# Variants of a minibinder against a HicB-like antitoxin

The target is a HicB-like antitoxin domain-containing protein from candidate phyla bacteria.

Target sequence: MAKYIKKVNSEFGLPVSFLKEGDSFIAYTPALDLSTSGDTFEEAQKNFVEAVNIFFEELVKMGTVDDVLTELGWQKENGKYIPPVVVSNQTETFSFSFPN

Starting binder sequence: MSPYERYARAMLKVRLEEVEELPPDGKREAQEVMERVKEKAKGNPVMAISLIVAKLGAIYLRWMSQ

Folding the sequences together gives this model.
Amino acid sequence: MAKYIKKVNSEFGLPVSFLKEGDSFIAYTPALDLSTSGDTFEEAQKNFVEAVNIFFEELVKMGTVDDVLTELGWQKENGKYIPPVVVSNQTETFSFSFPN
Amino acid sequence: MSPYERYARAMLKVRLEEVEELPPDGKREAQEVMERVKEKAKGNPVMAISLIVAKLGAIYLRWMSQ
């Protein structure tokens, strides 16, 4: 009976970046400021999906969806929550002189 | 311990210090959420830590915006 989360009826995409750090893969979304890791790309992906599901389950349980998502920069339109939109993904180049 | 896990545990320490700044109701909320996340993510301790870091950050932000 209690294993089914009732009434999460919104479908949305999240911007997710995958990075390799040493022998680990990191998944990160700025929409929730949430990261996870895995020993493989697929594991990081699986952990990320699970973590996001738990993240929202807790918001629903606490009744804080509006408050938390608003503070994270989400918008609400016509009863749907809209995550921050990725406008650009770029690599910026920097030069530094490092001491020995 | 992986570099990521070391980082996540360091961030958890920061989030716990932020929780100490909250009023009693906020501290109770943070404790309850941590316990539920630990249970839901048992068997994957690094994910549990990462998720707690994000949840405590969101809780702190909400309380400080009031």
């Amino acid at each position: 009976m209690a294993k089914y989360i009732k009434k999460v009826n919104s479908e949305f995409g999240l911007p997710v970046s995958f990075l390799k750090e040493g022998d680990s893969f990191i998944a990160y979304t700025p929409a929730l400021d949430l990261s996870t890791s895995g020993d493989t790309f697929e594991e990081a992906q699986k952990n990320f999906v699970e973590a996001v599901n738990i993240f929202f389950e807790e918001l629903v349980k606490m009744g804080t969806v509006d408050d938390v998502l608003t503070e994270l920069g989400w918008q609400k339109e016509n009863g749907k929550y809209i995550p921050p939109v990725v406008v650009s993904n770029q690599t910026e180049t920097f030069s530094f002189s490092f001491p020995n | 311990m992986s570099p990521y896990e070391r980082y996540a545990r360091a961030m958890l320490k920061v989030r716990l210090e932020e929780v100490e700044e909250l009023p009693p109701d906020g501290k109770r909320e943070a404790q309850e959420v941590m316990e539920r996340v630990k249970e839901k993510a048992k068997g994957n301790p690094v994910m549990a830590i990462s998720l707690i870091v994000a949840k405590l950050g969101a809780i702190y932000l909400r309380w400080m915006s009031q």

All structures and outcomes described here are computed predictions, not experimental measurements.

## Binder helix 3 and the target's helices

Q: Would the L51F/A58L variant be expected to bind better or worse than the starting design, our initial reference?

A: Worse, in the prediction. Binder Leu51, in helix 3, rests against target Ala51, Ile54 and Phe55, while binder Ala58 grazes target Phe55 and Val68. The variant cannot be placed reliably, so its contacts are unknown. The larger side chains may crowd this hydrophobic surface, but neither can be blamed alone.

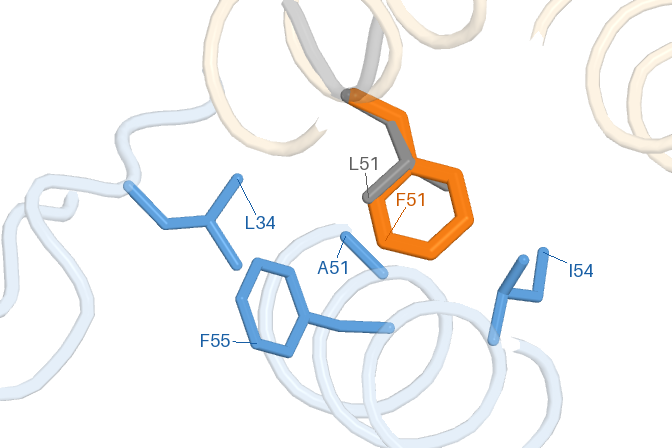
L51F laid onto the reference pose near target Leu34, Ala51, Ile54 and Phe55, with the old side chain gray, the new one orange and target residues blue. Only one of the repeated predictions is pictured each time, with dashes for its possible hydrogen bonds; the text counts only contacts that most of the models share.

Q: Is S50A/S65R predicted to gain affinity?

A: No, modelled affinity is about unchanged. Binder residue 50 only brushes target Leu34 and Ser35 as either serine or alanine. Binder Arg65 replaces serine's hydrogen bond to target Glu71 with packing and a salt bridge, while binder Lys40 loses its bridge to target Glu58. These changes may cancel out.

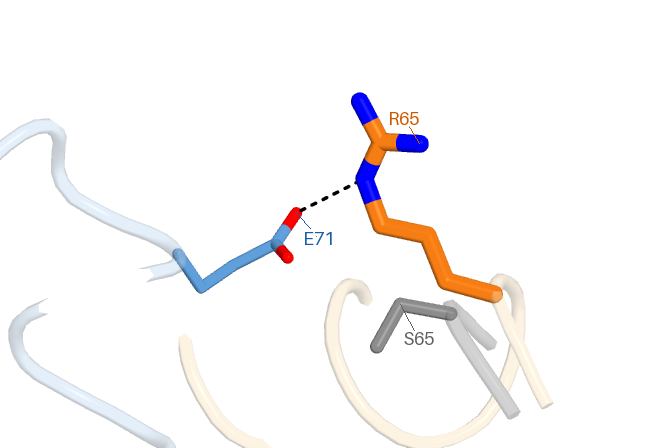
S65R beside target Glu71.

Q: Should L51A be considered a downgrade from the reference?

A: Yes, a predicted downgrade. With binder Leu51 shortened to alanine, the variant has no dependable position on the target. A methyl group probably cannot span the distance to target Ala51, Ile54 and Phe55, nonpolar residues that leucine can shield from water.

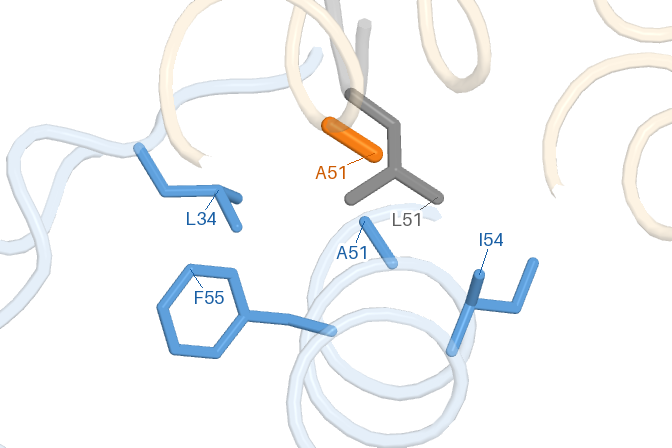
L51A with target Leu34, Ala51, Ile54 and Phe55.

## The target's strands and hydrophobic patch

Q: Would Y4F/Y7R bind better or worse than the reference?

A: Far better, by prediction, and it becomes the reference. In helix 1, binder Phe4 keeps tyrosine's packing against target Ile26, Ser35, Thr36 and Ser37, gives up hydrogen bonding to Ser35 and gains a backbone hydrogen bond to Glu21. Binder Arg7 forms a salt bridge with that glutamate, whereas Tyr7 has no stable partner.

Elsewhere, binder Ser50 now hydrogen-bonds to the backbone of target Ser35, and binder Leu51 reaches target Leu34. The new charge pair plausibly helps, but the two mutations are not tested separately.

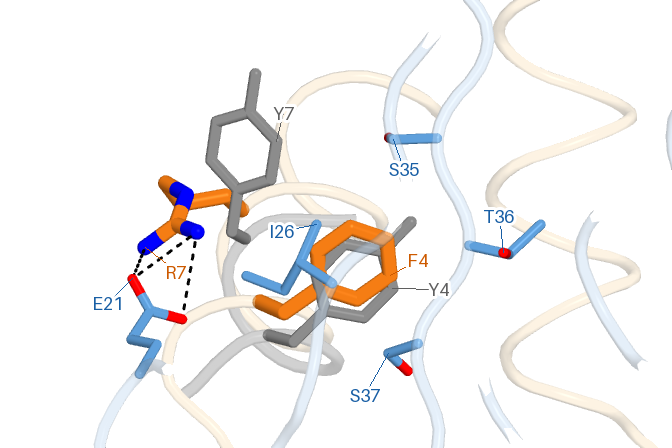
Y4F and Y7R with target Glu21, Ile26, Ser35, Thr36 and Ser37.

Q: On this new reference, is L51A a gain-of-affinity mutation?

A: No, it reduces predicted affinity. Binder Leu51 touches target Leu34, Ala51, Ile54 and Phe55, and alanine holds none of them steadily. Binder Val37 and Met47 pick up target Ile54, apparently without making up the loss, and binder Lys55 loses its hydrogen bond to the backbone of target Phe55.

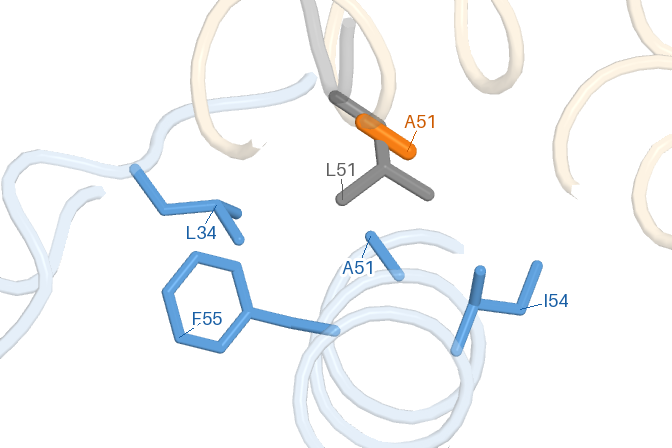
L51A facing target Leu34, Ala51, Ile54 and Phe55.

Q: Does F4H/V37A count as a downgrade?

A: Yes, a large one in the prediction. Binder His4 keeps target Glu21 and Ile26 and hydrogen-bonds to Ser35, but loses phenylalanine's packing along Ser35, Thr36 and Ser37. In helix 2, binder Ala37 gives up valine's light contact with target Ile54 and Glu58. A smaller, more polar ring may cover the strand less well, though either mutation could be responsible.

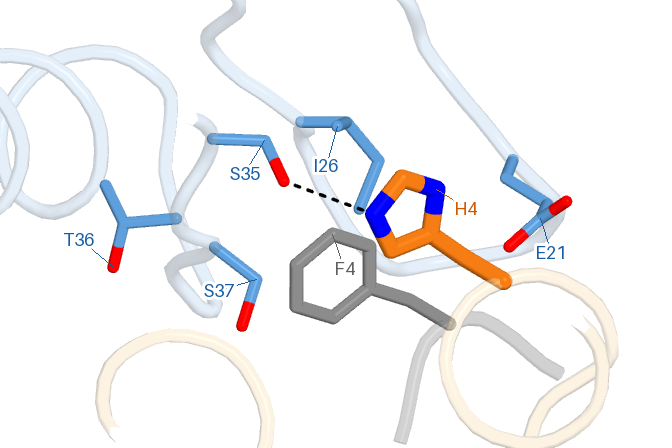
F4H with target Glu21, Ile26, Ser35, Thr36 and Ser37.

## The target surface from Phe55 to Glu71

Q: Would A58H be expected to bind better or worse than the reference?

A: Better, according to the model, and it is carried forward. Binder Ala58 only skims target Val68, whereas histidine lies against both Val68 and Phe55. Binder Ile59 also meets target Met62, and binder Val37 meets target Glu58. The ring probably fills space that alanine leaves empty, outweighing the loss of hydrogen bonds to the target backbone at Ser35 and Phe55.

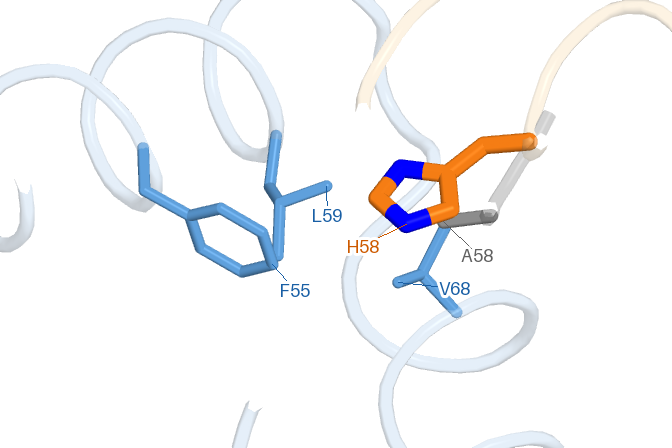
A58H near target Phe55, Leu59 and Val68.

Q: Does R36E/L51P raise affinity?

A: No, predicted affinity falls sharply. In the reference, binder Arg36 touches target Lys61 and pairs with Glu58, while binder Leu51 covers the hydrophobic patch. No trustworthy bound arrangement emerges for the variant. Glutamate could repel target Glu58, and proline could distort helix 3 as well as removing leucine's packing.

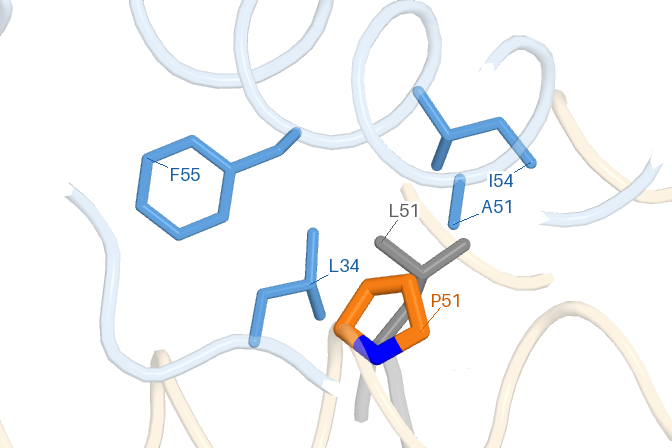
L51P with target Leu34, Ala51, Ile54 and Phe55.

Q: Should we regard R62T as a downgrade?

A: No, it is modelled as essentially a lateral move. Binder Arg62 makes only glancing contact with target Met62, Thr64 and Asp67 in this reference, and threonine makes no lasting contact. Arginine seems to contribute little here, despite the nearby acid.

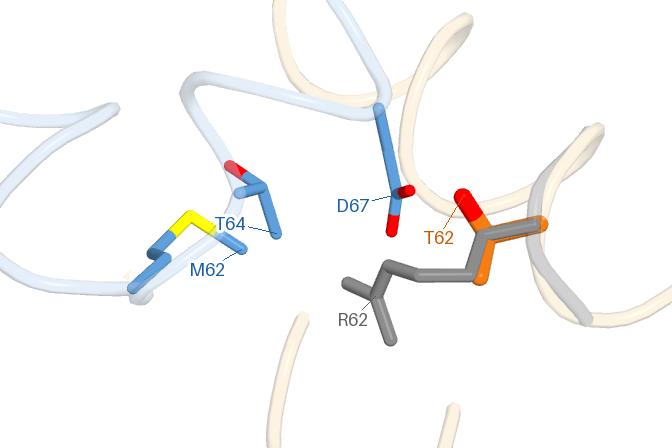
R62T near target Met62, Thr64 and Asp67.

Q: Would V37R/I59V bind better or worse than the reference?

A: Far worse, by prediction. Binder Arg37 lies against target Glu58 as valine does, without forming a salt bridge, and binder Lys40 loses its own bridge to that residue. Binder Val59 no longer reaches target Met62, and binder Asn44 loses its hydrogen bond to target Asn47. Crowding by arginine, the shorter reach of valine, or both may be at fault.

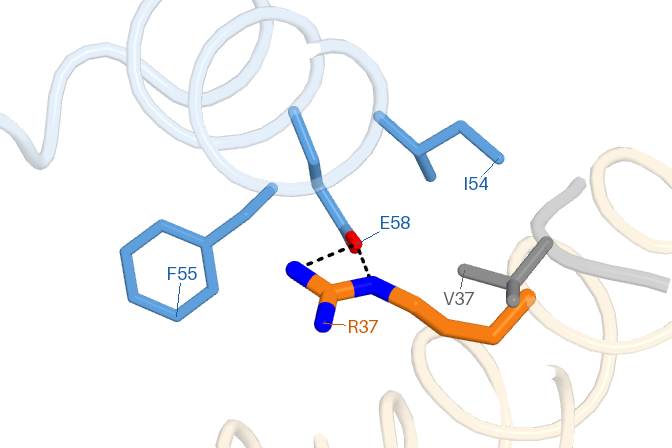
V37R with target Ile54, Phe55 and Glu58.

Q: Is R62L a gain-of-affinity mutation?

A: Yes, computed affinity improves, and this variant becomes the reference. Binder Leu62 settles against target Thr64 and Asp67, which arginine only grazes. Binder Leu61 also gains contact with target Glu71, and binder Val33 with target Glu58. Leucine may fit against the carbon portions of these polar side chains, with a reach that threonine lacks.

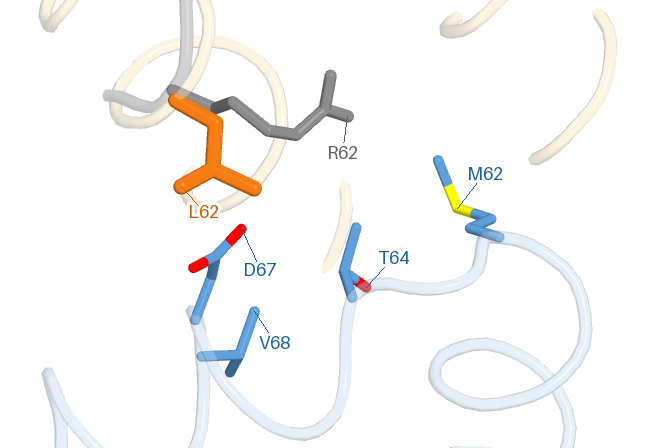
R62L with target Met62, Thr64, Asp67 and Val68.

## Beside the target's strands

Q: Is S50Q a step down from the reference?

A: No, the prediction is about level. Like serine, binder Gln50 makes only faint contact with target Leu34 and Ser35, and its amide finds no hydrogen-bond partner on the target. Binder Glu29 loses contact with target Met62 at no evident cost.

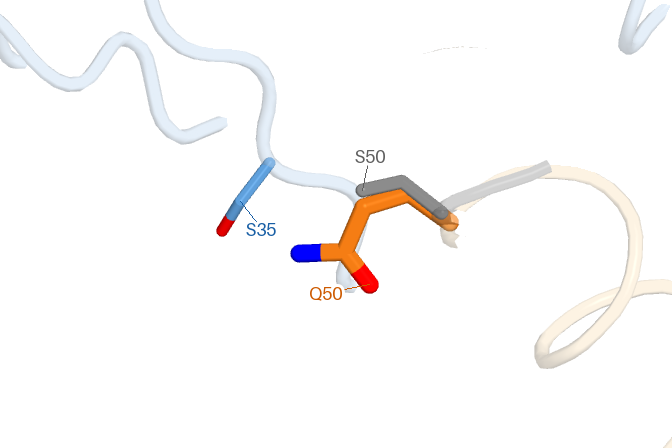
S50Q beside target Ser35.

Q: Would P3A be expected to bind better or worse?

A: Neither; predicted binding is about the same. Binder residue 3, at the start of helix 1, just brushes target Glu21 as either proline or alanine. It probably sits too near the edge for this exchange to matter.

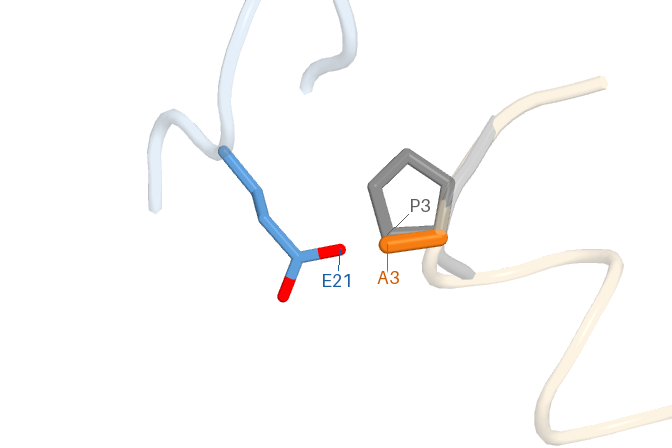
P3A beside target Glu21.

## The target helix from Asn47 to Glu58

Q: Does M47P increase affinity?

A: No, it greatly reduces predicted affinity. Binder Met47, early in helix 3, lies across target Asn47, Glu50 and Ala51, and proline keeps only Ala51. Binder Val37 also loses target Glu58. Proline restricts the backbone and has no amide hydrogen, so altered helix geometry may matter more than the shorter side chain.

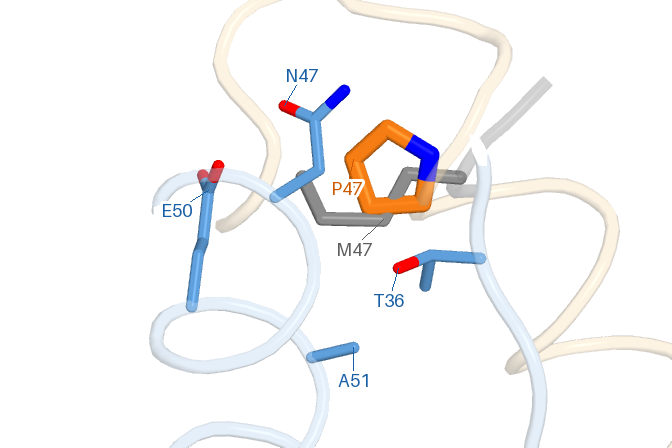
M47P with target Thr36, Asn47, Glu50 and Ala51.

Q: Should V37D be considered a downgrade?

A: Yes, a large predicted downgrade. Binder Val37 rests against target Glu58, and aspartate puts a negative charge beside that acid. Repulsion is the likely cause, perhaps along with the cost of partly shielding a carboxylate from water. New packing elsewhere, on target Phe55 and Leu72, does not rescue it.

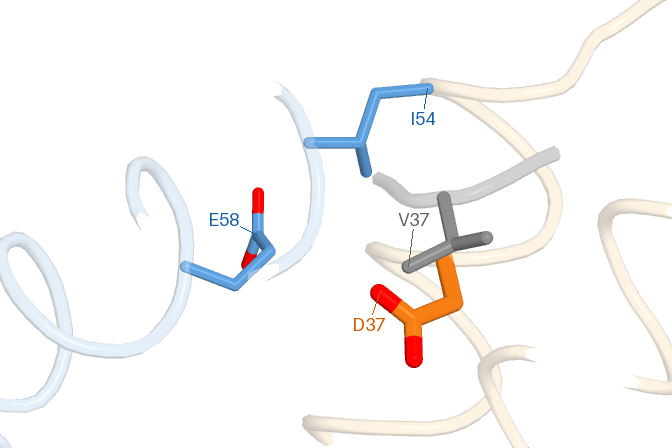
V37D near target Ile54 and Glu58.

Q: Would M47T/K55L bind better or worse than the reference?

A: Better, in the model, and both mutations are carried forward. Binder Leu55 keeps lysine's contact with target Glu58 and adds Phe55, while binder His58 gains target Leu72. Binder Thr47 retains only target Ala51, as proline does at that position.

Extra hydrophobic packing plausibly drives the gain, with threonine avoiding proline's backbone constraints. Neither mutation is tested alone, however, so threonine could be helpful, neutral or a cost that leucine outweighs.

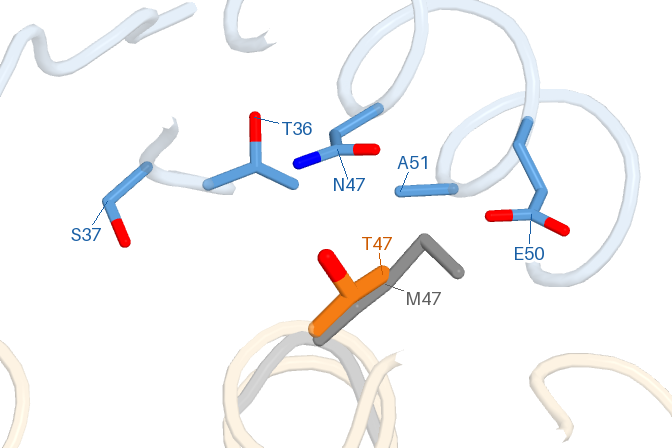
M47T with target Thr36, Ser37, Asn47, Glu50 and Ala51.

## The acidic rim

Q: Is R7K a gain-of-affinity mutation?

A: No, predicted affinity is essentially unchanged. Binder Lys7 preserves arginine's salt bridge to target Glu21, and binder Pro3 now packs against that residue too. The positive charge appears to matter more than the group carrying it.

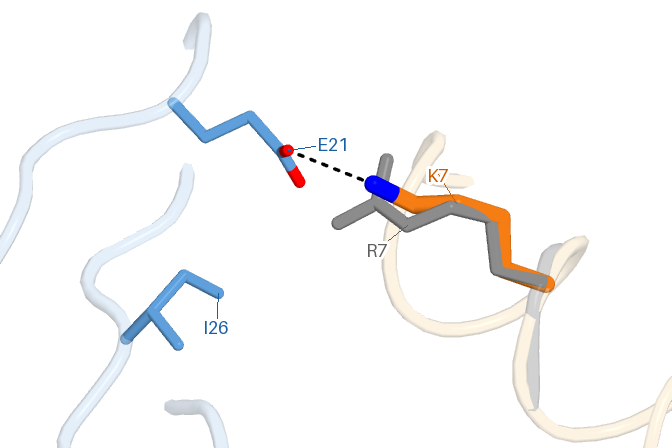
R7K with target Glu21 and Ile26.

Q: Does A41E amount to a downgrade?

A: No, it is predicted to be a lateral move. Binder Ala41, in helix 2, lightly touches target Glu50 and Ile54. Glutamate packs against Ile54 but brings its charge near Glu50, and binder Leu51 loses target Leu34. The added packing may offset these costs.

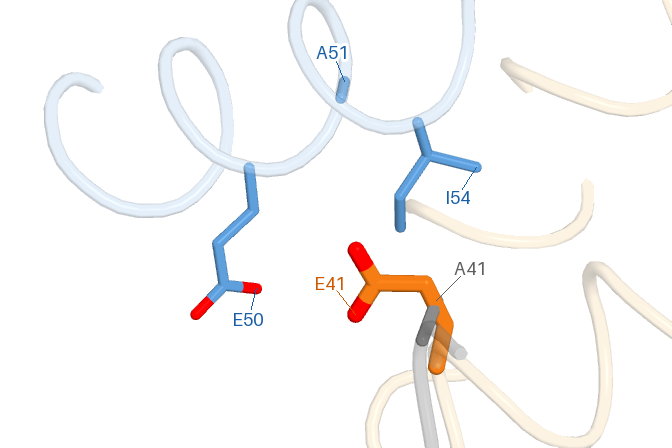
A41E near target Glu50, Ala51 and Ile54.

Q: Would L61K/L62R bind better or worse than the reference?

A: Neither; it is modelled as about the same, so the reference stands. Binder Lys61 exchanges leucine's packing against target Glu71 for a salt bridge. Binder Arg62 keeps target Thr64 but loses Asp67. Since leucine outperforms arginine at binder position 62 when tested alone, the new bridge may be compensating for that reversal.

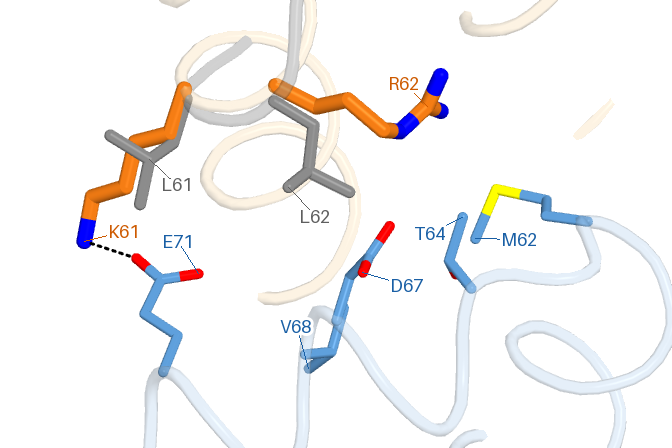
L61K and L62R with target Met62, Thr64, Asp67, Val68 and Glu71.

## The whole interface

The best design carries Y4F/Y7R/M47T/K55L/A58H/R62L. Its interface is modelled with confidence, and it is predicted to bind far better than the starting design.

Final binder sequence: MSPFERRARAMLKVRLEEVEELPPDGKREAQEVMERVKEKAKGNPVTAISLIVALLGHIYLLWMSQ

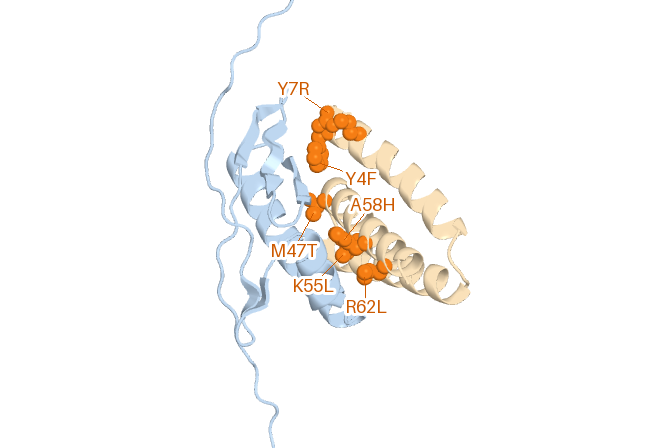
The final complex, with the target pale blue, the binder pale orange and side chains that differ from the start as orange spheres.

The predictions favor a binder that covers the target's hydrophobic patch with helix 3. Binder Leu51 sits over target Leu34, Ala51, Ile54 and Phe55, and every variant replacing it fares worse. Binder His58 extends the packing to target Val68 and Leu72, and binder Leu62 to target Thr64 and Asp67; each helps on its own. Binder Leu55, favored together with Thr47, adds cover over target Phe55.

On the target's strands, the favored combination is binder Phe4 with a positive side chain at position 7, either arginine or lysine, facing target Glu21. Around target Glu58, the best design keeps the small nonpolar binder Val37, with salt bridges from binder Arg36 and Lys40. Binder positions 3, 41, 50 and 65 tolerate the changes tried.

The predictions argue against shortening binder Leu51 to alanine, putting proline in helix 3, or placing aspartate at binder position 37. Variants that add a salt bridge to target Glu71 only break even, so along helix 3 well-fitted packing is better supported than added charge.